Scientist: The target is a bacterial HTH arsR-type domain-containing protein: MRDYSNMEANVEQAVELLKAMGNQHRLMILCVLQEEELSVSQLNERFPIPQSSLSQHLAWLRRAGFVKTRREAQTIYYRLDNDAVIDIIAMLHKHYCAD

The starting antibody Fv, with chains H: and L: each numbered sequentially, is: VH: DVQLQESGPSLVKPSQTLSLTCSVTGDSVSSNFWSWIRKFPGNRLEYMGFVNLLGNTFYNPSLKSRISITRDTSKNQYYLDLNSVTTEDTATYYCANIDDLYWGQGTLVTVSA VL: DIVLTQSPATLSVTPGNSVSLSCRASQSIEKALHWYQQKSHESPRLLIKYADERESGIPSRFSGSGSGTDFTLSINSVETEDFGMYFCQQVATLPETFGGGTKLEIK

This is the structural model for those sequences.
Amino acid sequence: MRDYSNMEANVEQAVELLKAMGNQHRLMILCVLQEEELSVSQLNERFPIPQSSLSQHLAWLRRAGFVKTRREAQTIYYRLDNDAVIDIIAMLHKHYCAD
Amino acid sequence: DVQLQESGPSLVKPSQTLSLTCSVTGDSVSSNFWSWIRKFPGNRLEYMGFVNLLGNTFYNPSLKSRISITRDTSKNQYYLDLNSVTTEDTATYYCANIDDLYWGQGTLVTVSA
Amino acid sequence: DIVLTQSPATLSVTPGNSVSLSCRASQSIEKALHWYQQKSHESPRLLIKYADERESGIPSRFSGSGSGTDFTLSINSVETEDFGMYFCQQVATLPETFGGGTKLEIK
């Protein structure tokens, strides 16, 4: 019989990851970032919500460790971070975004 | 509604560890981000760090070797440990979730021999 | 780290008059700037998020503007309850940083 205490800790982390990804705007941002590193302005061209709302989602994703930033001159670029997030987004992109 | 409350000592001696508790009600510690922020005499604010919903932490590089932020999901609390304090660590310490606009009332910690 | 410089350090005003508070960033933070009010013995209170978005429940006499490195908090017709400290905060990059504050006091 498996040690359920270790399995429970791992499952709890997986559940929290999935809950965190279960926001429509944040999930769409992650899908767009799969292909390339983008700034807020570039994301806003592809995802037309108020730019302050987009920035708030990006700050949230950065704190969750799902994206990371790089500064180039006066611009901040975002890219996917976290191997589990990258793998999940790749799978979802294959099934829902490939067309 | 969400409430945050700091607790811990108001006086700590130099070289000791400053340890604070934030008790959270109205939200789960495991489903959000939780920060420690301090305000020095003279009104300077410093963002110390956070623990995220996955249990991962970010620490301000100015504090990285001295700071630890942990949580206990069963007690719905999160903690600050600041090692090797000096008188320069005297400040009002706040627990906070800035994204959802929750701040504790703050607790003054004095570091003095 | 991104340095936020607030000016003036102290601003004296007669109630009923309007004021503007400045926050300048050492690097572009686009619109990722928040404004807080803090009165004596209270926790900071968010007024404006993302440079110009007033938080729910904040009086309309407060407004924010700016982008890049130069930001302004405006208070039209200052009321006696508005006196206290005002801080800006950048949320573009970690560590998030605060300005040194502007004290708004009665003239």

Colleague: The structures and binding effects are computed rather than measured, and may be mistaken.

Scientist: Is predicted binding tighter or looser after L to I at position H:53, S to Y at L:28 and Y to L at L:50?

Colleague: Looser, so the start remains our reference. H:I53 only grazes the target patch where leucine packed against A20, W60 and A64. L:Y28 loses a hydrogen bond to Q74's backbone, and L:L50 keeps Q56 but loses S52 and S55. Any of these losses could matter.

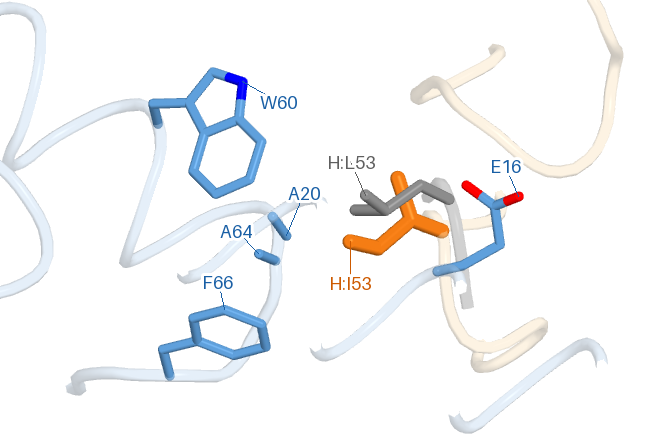
L to I at H:53 beside A20, W60 and A64, with the old side chain gray, the new orange and target residues blue. Here and below, any dashes link polar atoms that lie close in one sampled model; some don't hold up in repeat predictions, and the text doesn't count them.

Scientist: Would the binder bind better or worse after Y to F at position L:50?

Colleague: Neither, it is predicted to be similar, so tyrosine stays. Both rings lie against S52, S55 and Q56, suggesting the hydroxyl adds little.

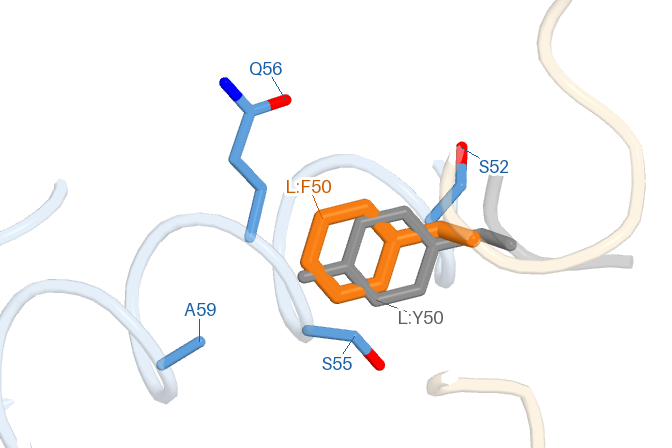
Y to F at L:50 beside target S52, S55 and Q56.

Scientist: Is the variant with L to F at position H:53, E to D at L:30 and T to E at L:93 stronger or weaker than the reference?

Colleague: Stronger, as modelled, and it becomes the reference. H:F53 keeps leucine's contacts and adds E16 and F66, plausibly filling this largely hydrophobic patch better. L:D30 settles against V40, and L:E93 forms a salt bridge with R71, which threonine only brushed. No single change can take the credit.

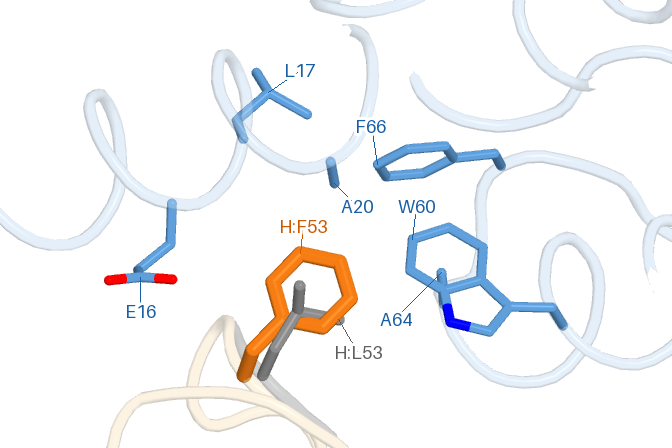
L to F at H:53 among target E16, A20, W60, A64 and F66.

Scientist: Do F to S at position H:50, N to I at H:52 and F to Y at H:53 make this a better binder?

Colleague: No, a far worse one by prediction, and the reference stands. The variant cannot be placed reliably, so its contacts are unknown. The changes remove a ring that lay against R63 and an amide that hydrogen-bonded to the backbone of R63 and A64, possibly important anchors.

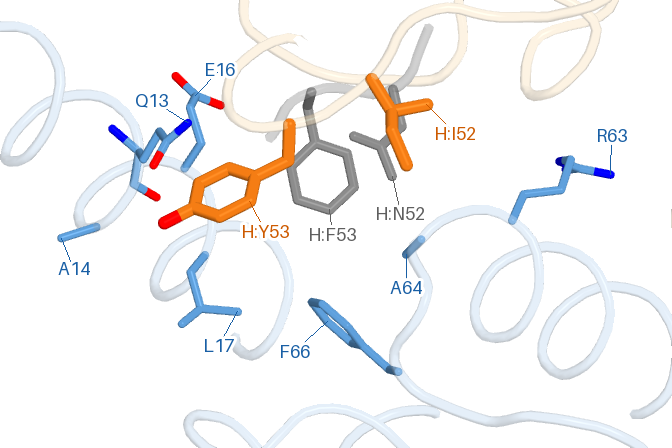
F to Y at H:53 and N to I at H:52, overlaid on the reference pose near target R63, A64 and F66.

Scientist: Would I to T at position H:98, with E to L at both L:93 and L:96, strengthen the grip?

Colleague: No, the predicted grip weakens greatly, so none is kept. The leucines cannot replace the salt bridges from L:E93 to R71 and from L:E96 to R62 and R63, although L:L93 touches T69 and I76. H:T98 also loses contact with R63. These arginines probably need acidic partners.

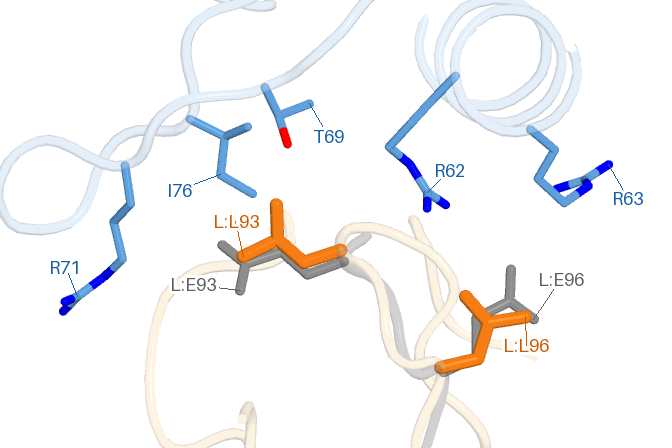
E to L at L:93 and L:96 near target R62, R63 and R71.

Scientist: Tighter or looser after F to V at position H:33, D to N at H:99 and Y to H at L:50?

Colleague: Neither, really, in the prediction, and the reference is unchanged. The smaller H:V33 gives up most packing against W60, R63 and A64, while H:N99 trades the R63 salt bridge for contact with W60. L:H50 adds a hydrogen bond to S55, so gains may offset losses.

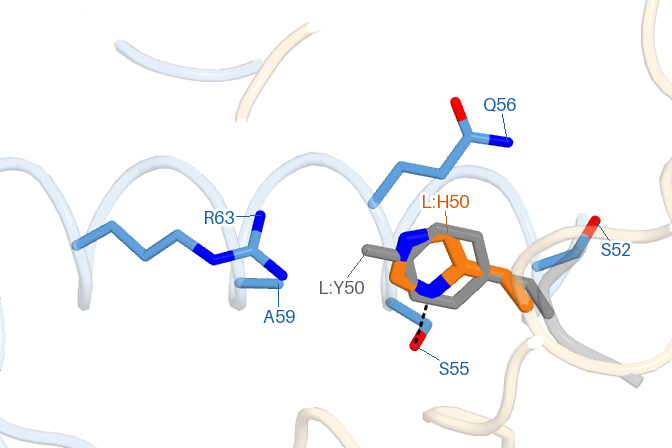
Y to H at L:50 beside target S52, S55 and Q56.

Scientist: Would it bind better or worse after F to L at position H:53, D to E at H:99 and E to L at L:96?

Colleague: Much worse, the predictions say, so we keep the reference. H:L53 loses E16 and F66, and L:L96 loses both salt bridges, though H:E99 still pairs with R63. Both variants carrying L:L96 fare very poorly, which implicates that change without isolating it.

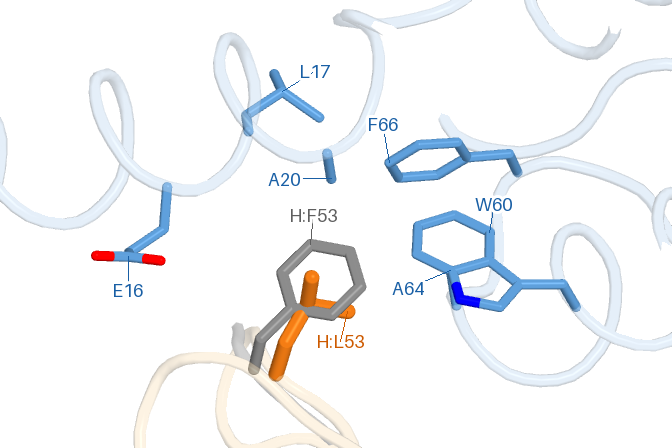
F to L at H:53 near target E16, W60 and F66.

Scientist: Is the variant with F to H at position H:53, D to A at L:30 and E to L at L:53 stronger or weaker?

Colleague: Weaker, as computed, and it is set aside. The more polar H:H53 loses A20 and F66, perhaps suiting that patch less well. L:A30 keeps V40 and adds Q51, while L:L53 cannot hydrogen-bond to S52 as glutamate did. New hydrogen bonds nearby apparently don't compensate.

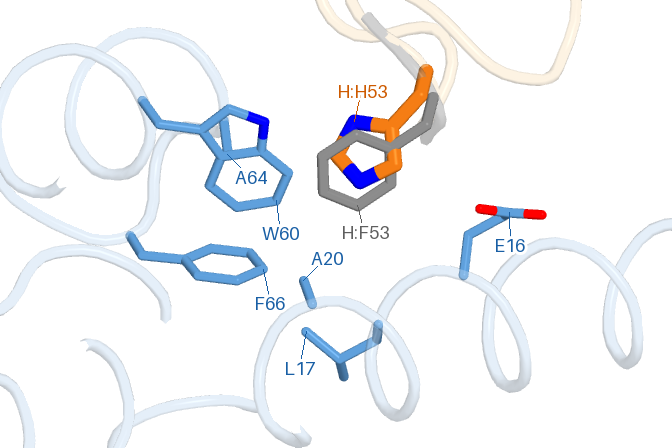
F to H at H:53 near target A20, W60 and F66.

Scientist: Do S to Y at position H:30, V to D at L:91 and E to R at L:93 make a better binder?

Colleague: No, a worse one is predicted, so the reference holds. H:Y30 remains marginal, and L:D91 gains a salt bridge with R63. But L:R93 puts positive charge beside R71, and L:S28 loses contacts with R71 and Q74. Turning attraction into repulsion may outweigh the new bridge.

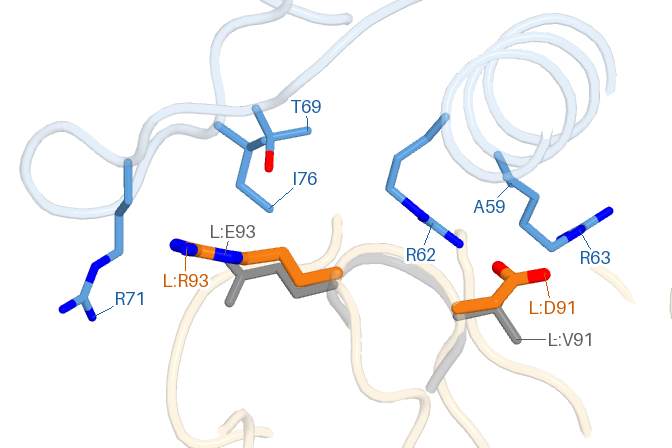
E to R at L:93 and V to D at L:91 near target R62, R63 and R71.

Scientist: Would S to A at position H:30, F to Y at H:58 and A to V at L:92 strengthen the grip?

Colleague: No, predicted binding stays roughly where it was, and none carries forward. Both heavy-chain positions make little or no contact. L:V92 keeps its backbone hydrogen bond to R62 and reaches I76, without evident benefit.

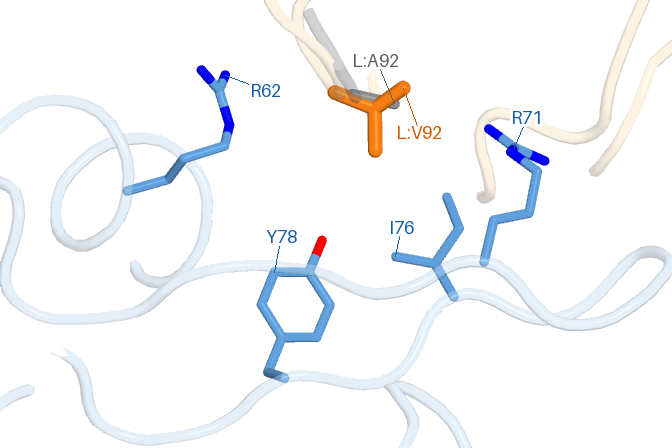
A to V at L:92 beside target R62 and I76.

Scientist: Tighter or looser after E to R at position L:53?

Colleague: Tighter, by prediction, making this the reference. Arginine still rests against S52 but hydrogen-bonds to Q56 instead, while L:D52 picks up the bond to S52. This lone change earns the credit, probably because its longer reach extends the polar network.

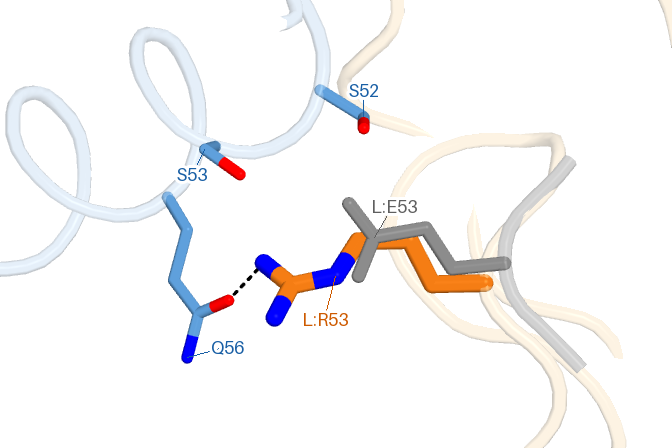
E to R at L:53 beside target S52 and Q56.

Scientist: Would it bind better or worse after D to L at position H:99, R to L at L:53 and E to D at L:96?

Colleague: Neither, binding is expected to be similar, so the reference remains. H:L99 swaps the R63 salt bridge for packing against W60, and L:L53 loses the Q56 bond. The shorter L:D96 bridges only R63, no longer R62. The contacts don't fully explain why these losses are tolerated.

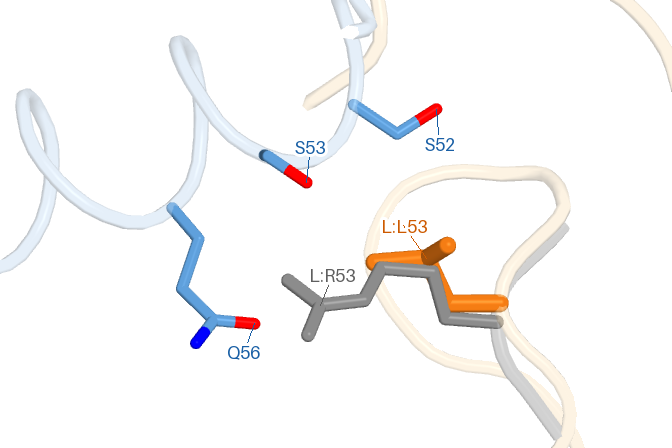
R to L at L:53 beside target S52 and Q56.

Scientist: Is the variant with F to K at position H:33, L to Q at H:54 and Q to E at L:27 stronger or weaker?

Colleague: Far weaker in the predictions, with no dependable binding arrangement, and it is dropped. In the reference, H:F33 lies against W60, R63 and A64, H:L54 against L17, and L:Q27 hydrogen-bonds to R71. Since a variant with H:V33 held up, lysine's charge near R63 seems likelier trouble than losing the ring, but the other changes could be responsible.

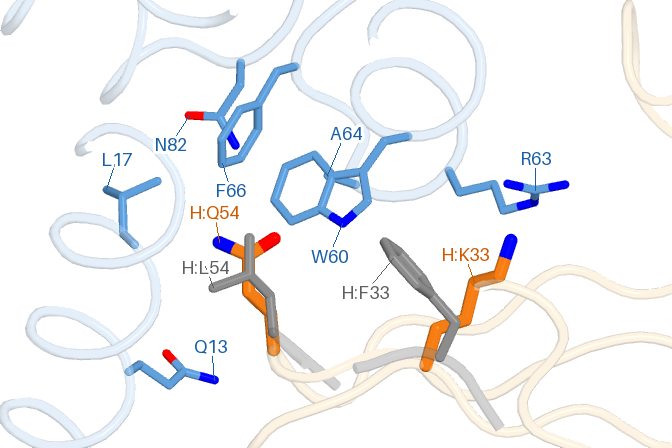
F to K at H:33 and L to Q at H:54, overlaid on the reference pose near target L17, W60 and R63.

Scientist: Do I to S at position H:98, K to M at L:31 and L to D at L:94 make a better binder?

Colleague: Yes, as modelled, and all three enter the reference. H:S98 still touches R63, and L:M31 keeps Q51 and S52 while its backbone gains a hydrogen bond to S55. L:D94 turns leucine's packing against R62 into a salt bridge. That fits the apparent preference for acids here, though its share is unknown.

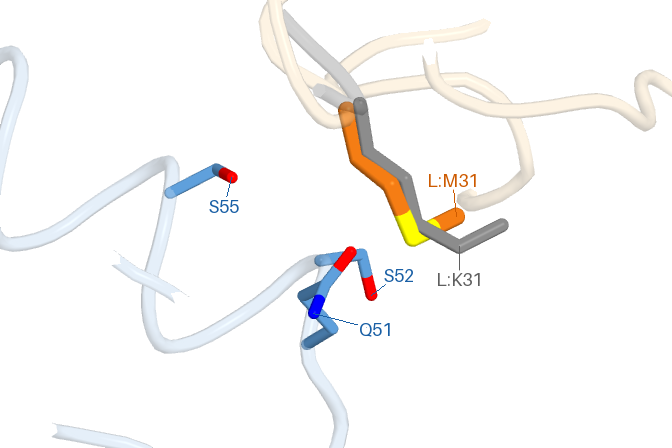
K to M at L:31 beside target Q51, S52 and S55.

Scientist: Would S to A at position H:30, N to G at H:56 and A to V at L:92 strengthen the grip?

Colleague: No, computed binding hardly moves, and the reference stays. H:30 only skims E16, and H:56 makes no lasting contact either way. L:V92 again reaches I76, while elsewhere a hydrogen bond to R71 appears and one to A64 disappears.

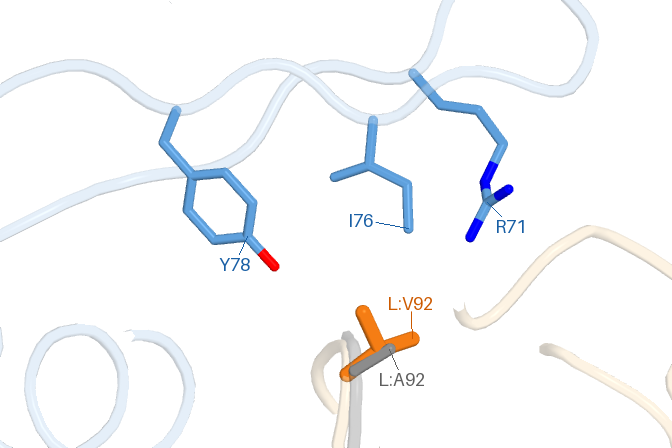
A to V at L:92 near target R71, I76 and Y78.

Scientist: Tighter or looser after F to Y at position H:53, D to S at H:99 and A to S at L:92?

Colleague: Looser, by prediction, so these are left behind. H:Y53 loses contact with W60, and H:S99 loses the hydrogen bond that aspartate makes to it in this reference. L:S92 keeps its backbone bond to R62, so a poorer hold on W60 is a plausible cause.

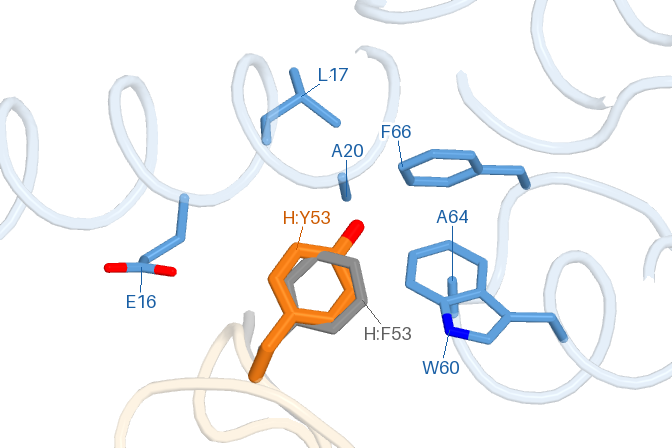
F to Y at H:53 near target A20, W60 and F66.

Scientist: Which design comes out best overall?

Colleague: The one carrying H:F53, H:S98, L:D30, L:M31, L:R53, L:E93 and L:D94, predicted to bind far better than the start, with a confidently modelled interface: VH: DVQLQESGPSLVKPSQTLSLTCSVTGDSVSSNFWSWIRKFPGNRLEYMGFVNFLGNTFYNPSLKSRISITRDTSKNQYYLDLNSVTTEDTATYYCANSDDLYWGQGTLVTVSA VL: DIVLTQSPATLSVTPGNSVSLSCRASQSIDMALHWYQQKSHESPRLLIKYADRRESGIPSRFSGSGSGTDFTLSINSVETEDFGMYFCQQVAEDPETFGGGTKLEIK

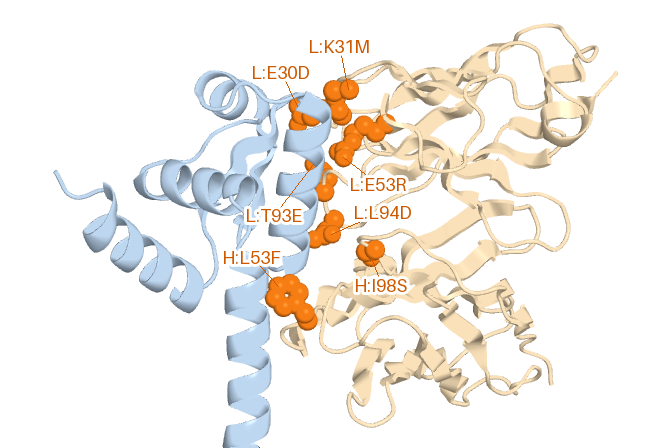
The final complex, with the target pale blue, the binder pale orange and side chains that differ from the start as orange spheres.

Scientist: What does this target want from a binder?

Colleague: The predictions favor acids facing its arginines: L:E93 for R71, L:D94 for R62, and L:E96 for R62 and R63. They favor phenylalanine at H:53 against A20, W60, A64 and F66, with H:F50 and H:N52 retained beside R63. Along the polar stretch from S52 to Q56, they favor a ring at L:50 and arginine at L:53, the only gain traced to a single change.

H:99 can lose its charge in some combinations, and changes at H:30, H:56 and H:58 show no benefit. Though the evidence comes from combined changes, the predictions argue against leucine at L:96, positive charge at L:93 or H:33, and smaller or more polar replacements for H:F53.